Target, a DUF1462 domain-containing protein from Brochothrix: MKKNVDFFVYGATILCPSCVNMPSSKDTEEWLRAAIGRKFPDQLFSVTYIDIYSPPEDDIHLNMAHQIIEEDLFYPVVVVDNEILTEGQPRLKKVYRYMEDNGYTPVSRKKENVI

Starting binder, a 122-residue nanobody (VHH): EVQLQASGGGFVQPGGSLRLSCAASGATFSTGNMGWFRQAPGKEREFVSAISTKRQGRHYYADSVKGRFTISRDNSKNTVYLQMNSLRAEDTATYYCAWARGGSLGGDVEYWGQGTQVTVSS

Backbone model:
């Protein structure tokens, strides 16, 4: 059975004079969307970035953003079905496992076709 | 100004242990979340571990170090520690202490320390 899976990546953009060149939470959302698309081709899903300091006004996103701030969760925080899947850098194994448990078919082997 | 002083690196054989320390100075630093990242030559800097100052010292580990590394914090000294056990050659890197307001781990780090070298070699 398959349903459309909608991931939300919660984080913040912090301007910092001494920051090292590392992916932001927004960059992580884009990277995650691309990684899922490569692993599960031609199967609908979404990944959406939510700024925890300017969340959408709906109650679900407001409550999650407040929880992340209040509990000092390590963002980026990946949320699906209103539950935290990961906090900190995304763990692709957990994301792929969630997709498979929801009926998505992964690319199961290395391509054995020659180019 | 915000300052992070990392120490405790060195040379160790595979299977050995090291303990890193990072002392934070400045009032803003004492209220933030702290963590460790590492960077091997020619590779991207990667997350290792982090610990929160709120909510019973919540902590987080990269999958590659779970079960081997333990992060802790001594609030009286504004210092975080990384106990590294069962070290492997792939743990060789410069280890950087990081500070962030809130839970930034994925690229939103506000301040970095200068780093301390860890070399695991037979």
């Amino acid at each position: 059975m398959k349903k459309n899976v909608d991931f939300f990546v919660y984080g913040a953009t912090i301007l910092c004079p001494s920051c090292v060149n590392m992916p932001s939470s927004k960059d992580t959302e884009e990277w995650l969307r691309a990684a899922i698309g490569r692993k599960f081709p031609d199967q609908l899903f979404s990944v959406t970035y939510i700024d925890i300091y300017s969340p959408p006004e709906d109650d679900i996103h407001l409550n999650m953003a407040h929880q992340i701030i209040e509990e000092d969760l390590f963002y980026p925080v990946v949320v699906v079905d209103n539950e935290i899947l990961t906090e900190g850098q995304p763990r692709l194994k957990k994301v792929y496992r969630y997709m498979e448990d929801n009926g998505y078919t992964p690319v199961s082997r290395k391509k054995e076709n020659v180019i | 100004e915000v300052q992070l002083q990392a120490s405790g690196g060195g040379f160790v054989q595979p299977g050995g242990s090291l303990r890193l320390s990072c002392a934070a100075s400045g009032a803003t630093f004492s209220t933030g979340n702290m963590g460790w990242f590492r960077q091997a030559p020619g590779k991207e800097r990667e997350f290792v571990s982090a610990i929160s100052t709120k909510r019973q010292g919540r902590h987080y580990y990269a999958d590659s170090v779970k079960g081997r590394f333990t992060i802790s914090r001594d609030n009286s000294k504004n210092t975080v520690y990384l106990q590294m056990n069962s070290l492997r050659a792939e743990d060789t890197a410069t280890y950087y202490c990081a500070w962030a307001r809130g839970g930034s781990l994925g690229g939103d780090v506000e301040y970095w320390g200068q780093g301390t070298q860890v070399t695991v070699s037979s």

The site was mostly loops. The nanobody's CDR2 faced the target's acidic E71, D72 and E87 and aromatic F74, while CDR3 ran along target Y75, I14 and M22–S25. Numbering is sequential along each chain. All structures and binding effects were computed, and none was measured at the bench. Each variant was built on the running best, and its edits were kept only if predicted binding improved.

## Variant 1

The N33I/T53H/G103L variant was predicted to bind less tightly than the starting design. N33 in CDR1 had hydrogen-bonded to target D72, which isoleucine's side chain cannot do, and G103 in CDR3 had paired with the target Y75 backbone. T53 had only grazed target D72. No reliable complex emerged, leaving the cause open.

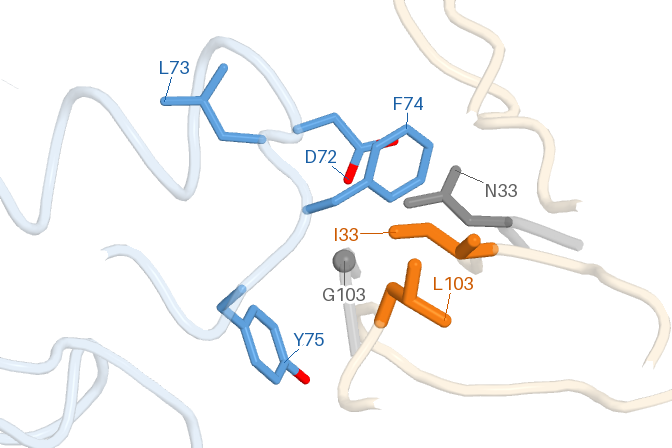
G103L and N33I near target D72, F74 and Y75, with old side chains gray, new ones orange and target residues blue. Throughout, dashed lines are the polar contacts of just the one model drawn; some don't hold up in repeat predictions, and the text doesn't count them.

## Variant 2

Put simply, I51E/L105D/G106Y weakened predicted binding. L105 had rested against target F74 and G88, while I51 and G106 were peripheral. A charged aspartate may suit that nonpolar patch poorly, but the variant could not be placed with confidence.

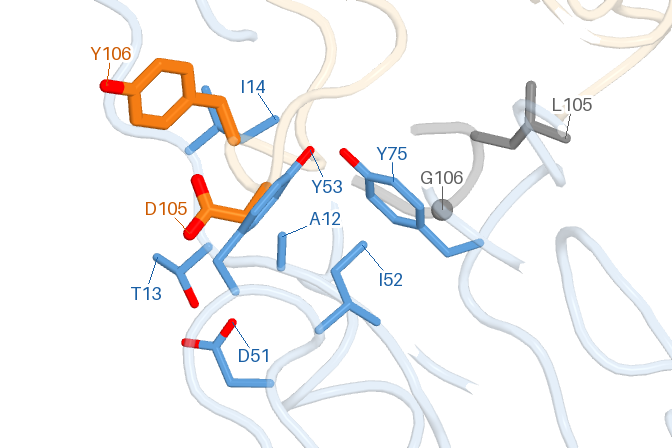
L105D and G106Y laid onto the earlier pose, with target I14, Y53 and Y75.

## Variant 3

With H59W/R101Y/G103L, the binder was expected to engage the target less readily. R101 and G103 had both hydrogen-bonded to target Y75 through their backbones, and H59 had only brushed target F74. The pose was uncertain, although the recurrence of G103L hinted that leucine fitted badly there.

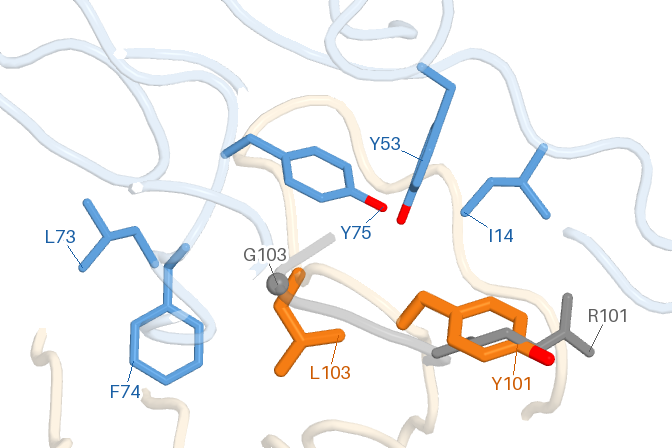
G103L and R101Y laid onto the earlier pose, with target I14, F74 and Y75.

## Variant 4

Once G106L/E110K was introduced, the modelled binder held on more loosely. In CDR3, G106 had skimmed target P23 and Q89, while E110 had lain against target I14. Without a dependable pose, the added bulk and the charge reversal could not be told apart.

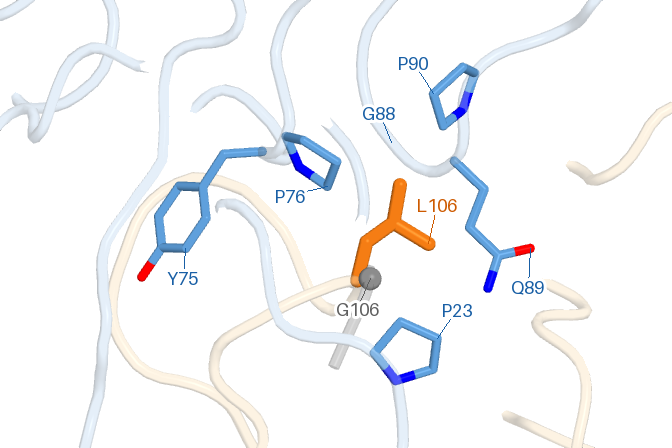
G106L laid onto the earlier pose, with target P23, P76 and Q89.

## Variant 5

The K54N/G107V variant was predicted to bind less tightly than the running best. Neutral asparagine could not reproduce the salt bridge from K54 to target D72, and valine may have strained the backbone pairing of G107 with target P23. No trustworthy structure was available to check either idea.

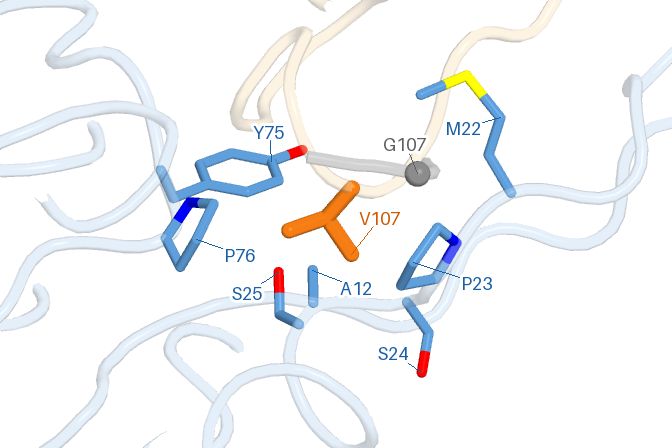
G107V laid onto the earlier pose, with target M22, P23 and S24.

## Variant 6

In short, N33G/A50L loosened the predicted grip. Both original residues had touched target F74. Glycine removed the side chain that bonded to target D72, and leucine may have crowded the ring, though the binding mode was unresolved.

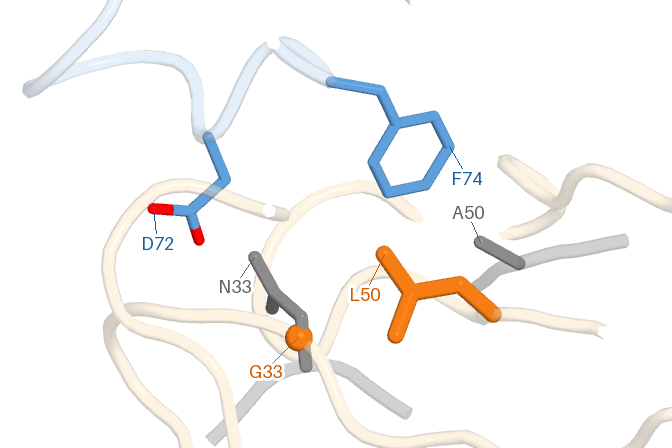
N33G and A50L beside target D72 and F74.

## Variant 7

Carrying A100M/G106V, the binder was expected to bind more readily, and it became the running best. V106 nestled against target S24, S25 and P76, where glycine had made only glancing contacts nearby. M100 just reached target Y75, and binder R58 gained a hydrogen bond to the target D72 backbone. Compact valine plausibly filled spare room, but neither edit was tested alone.

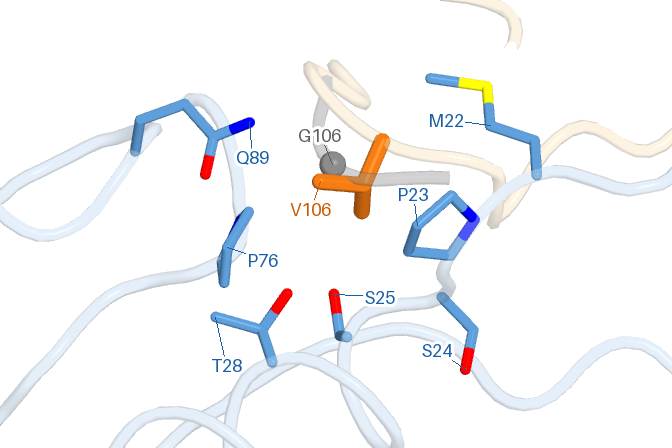
G106V among target S24, S25 and P76.

## Variant 8

Once S104L was adopted, the modelled binder bound far more tightly, making it the new running best. Serine had leaned on target Y75. Leucine instead lay against target F74 and G88, with its backbone hydrogen-bonded to target Y75 and Q89. L105 had filled much of this role in the starting design, suggesting that CDR3 had shifted to seat L104 on the nonpolar patch. Framework Y60 gained contact with target G88 and Q89, while other framework contacts with target V20, M22 and P23 were lost.

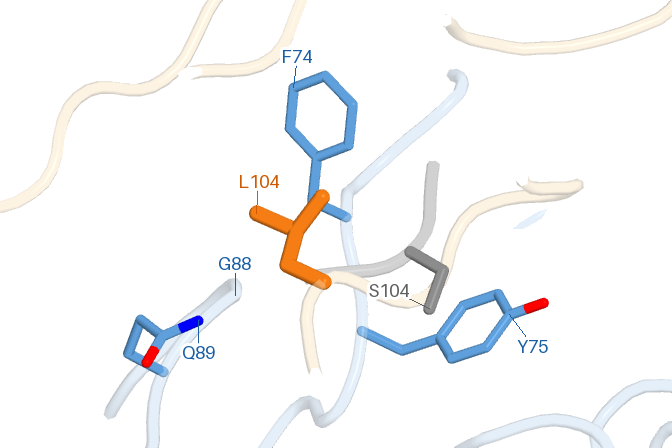
S104L with target F74, Y75, G88 and Q89.

## Variant 9

The D108E variant was predicted to bind less tightly than the running best. Glutamate kept aspartate's hydrogen bonds to target S25 and also reached target I14 and Y75, but binder R58 lost its bond to the target D72 backbone. The longer side chain may have nudged the binder out of position.

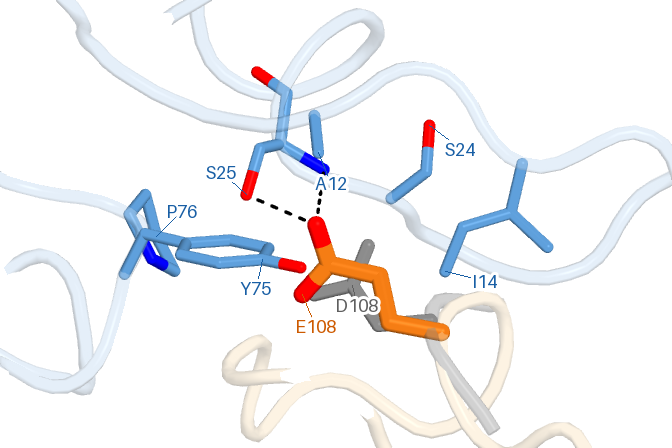
D108E with target I14, S24, S25 and Y75.

## Variant 10

Put simply, R58W/L104M made predicted binding much weaker. Tryptophan still touched target F74 but lacked arginine's salt bridge to target E87 and hydrogen bond to the D72 backbone. M104 kept most of leucine's contacts, except the bond to target Q89. The salt bridge from binder K54 to target D72 also disappeared, so lost charge pairing was a plausible cause.

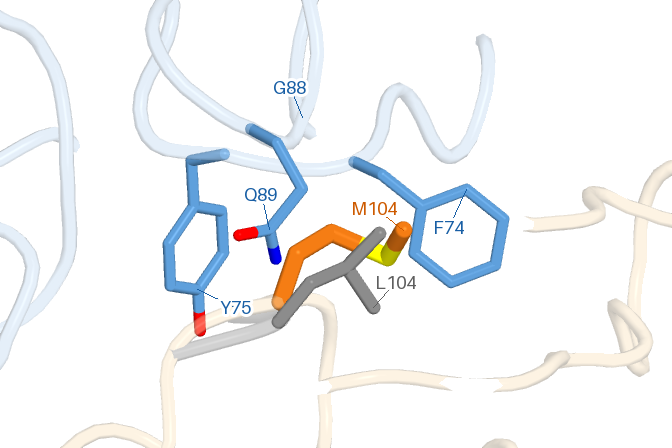
L104M with target F74, Y75, G88 and Q89.

## Variant 11

With R58V/L104H, the binder was expected to bind far less readily. Valine offered no charge for target E87, and histidine put a polar ring where leucine had met target F74. Either could have mattered, as no reliable pose was obtained.

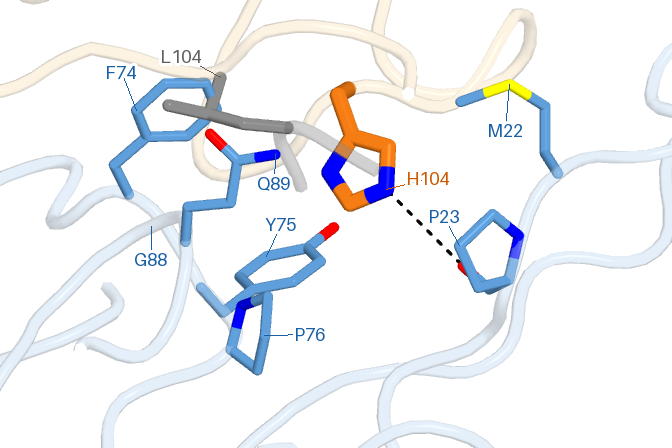
L104H near target F74, Y75 and G88.

## Variant 12

Once R101K/G107N was introduced, the modelled binder held on much more loosely. K101, like arginine, only grazed target Y75. N107 touched target M22 but gave up glycine's backbone pairing with target P23, and binder G102 lost a hydrogen bond to target Y75. This suggested a distorted CDR3.

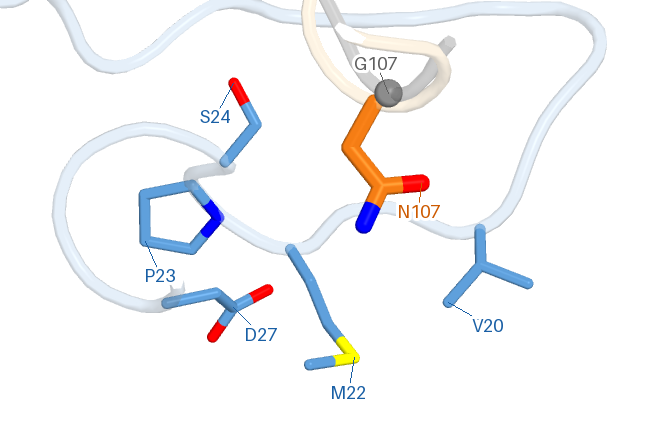
G107N beside target M22, P23 and S24.

## Variant 13

The G57D/M100A/D108E variant was predicted to bind far less tightly than the running best. Positions 57 and 100 made no lasting target contact before or after, and E108 still bonded to target S25. Binder R58 and Y60 lost hydrogen bonds to the backbone at target D72 and E87, respectively. The drop exceeded that for D108E alone, suggesting an indirect cost from G57D, M100A or both.

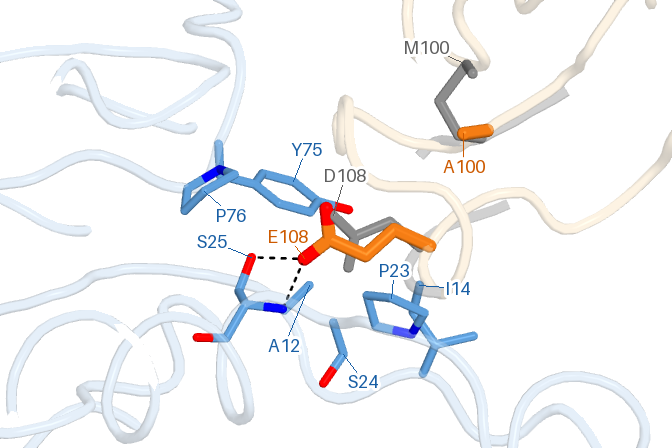
D108E and M100A with target S24, S25 and Y75.

## Variant 14

In short, R101N/L104F greatly weakened the predicted grip. R101 had made little contact, whereas L104 had sat against target F74 and G88. A rigid phenyl ring may have been too large there, but the complex was too uncertain to tell.

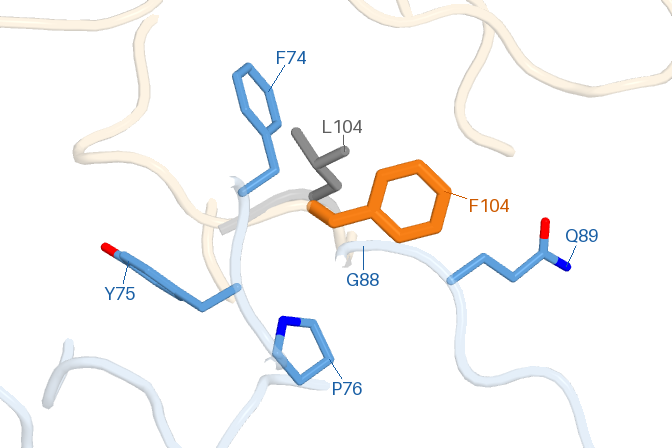
L104F near target F74, G88 and Q89.

## Variant 15

Carrying N33S/T53L/K54R, the binder was expected to bind more readily, and it became the running best. R54 preserved the salt bridge to target D72, S33 touched target F74 more lightly than asparagine had, and L53 stayed clear of the target. Binder Q56 and R101 gained hydrogen bonds to the backbone at target E70 and T13, respectively. The benefit may have been indirect and could not be assigned to one edit.

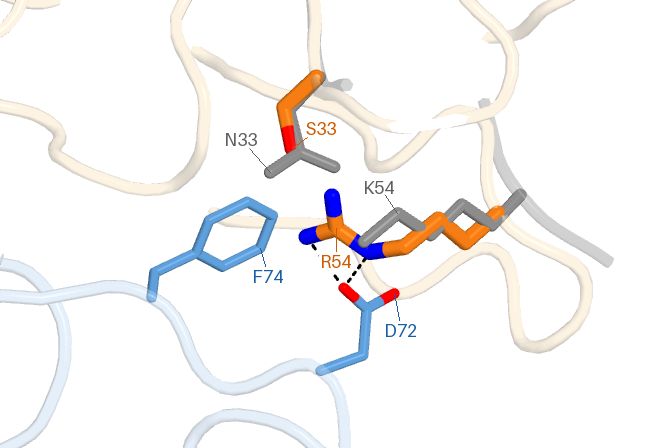
K54R and N33S beside target D72 and F74.

## Variant 16

Once G107R was introduced, the modelled binder bound far more loosely. Arginine formed a salt bridge with target D27 and a hydrogen bond to the M22 backbone, but glycine's pairing with target P23 vanished. Bonds from binder R101 to target T13 and from G102 to target Y75 went too. The loop probably relied on glycine's small size and backbone freedom, which a new charge pair could not replace.

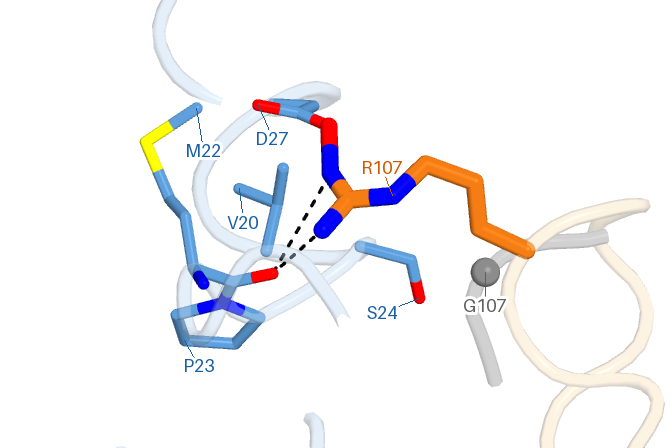
G107R with target M22, P23 and D27.

## Variant 17

The R101S/G107T variant was predicted to bind far less tightly than the running best. Serine was probably too short to reach the target T13 backbone as R101 had, and branched threonine replaced the glycine paired with target P23. No dependable pose emerged, but the result matched the other replacements of G107.

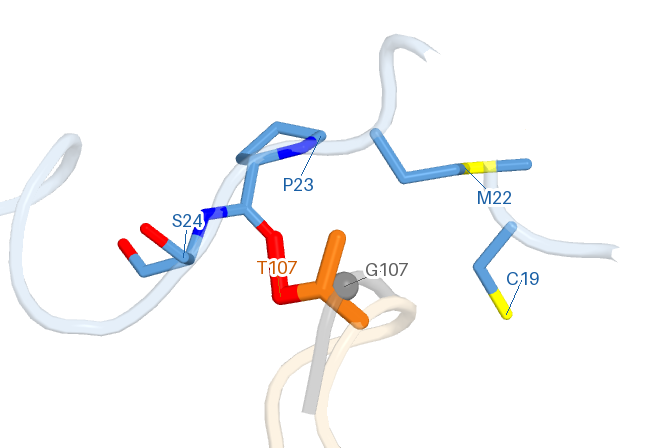
G107T near target M22, P23 and S24.

## Final design and interface preferences

The best design was variant 15, which carried N33S/T53L/K54R/A100M/S104L/G106V. It had a confidently modelled interface and was predicted to bind far better than the start.

Final sequence: EVQLQASGGGFVQPGGSLRLSCAASGATFSTGSMGWFRQAPGKEREFVSAISLRRQGRHYYADSVKGRFTISRDNSKNTVYLQMNSLRAEDTATYYCAWMRGGLLVGDVEYWGQGTQVTVSS

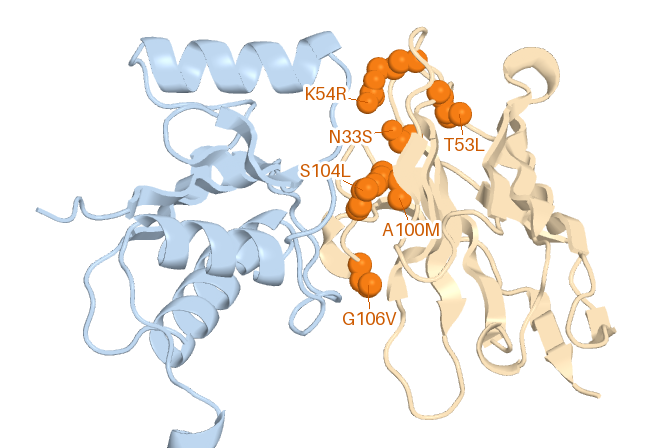
The final complex, with the target pale blue, the binder pale orange and side chains that differ from the start as orange spheres.

The predictions favored leucine at binder position 104, against target F74 and G88, with its backbone bonded to target Y75 and Q89. This was the only gain traced to a single edit. Binder A50 and Y60 also lined target F74. The target's acidic edge appeared to suit positive side chains, with arginine or lysine at binder position 54 facing D72 and arginine at 58 facing E87.

Along target M22–S25, the predictions favored compact CDR3 residues: valine at 106 (tested only with M100), glycine at 107 and aspartate rather than glutamate at 108. They argued most clearly against replacing G107. Variants that removed the charge at 54 or 58, or replaced L104 or G103, also fared worse, although always alongside other edits. Extra contacts did not appear to pay when existing hydrogen bonds to the target's backbone were lost.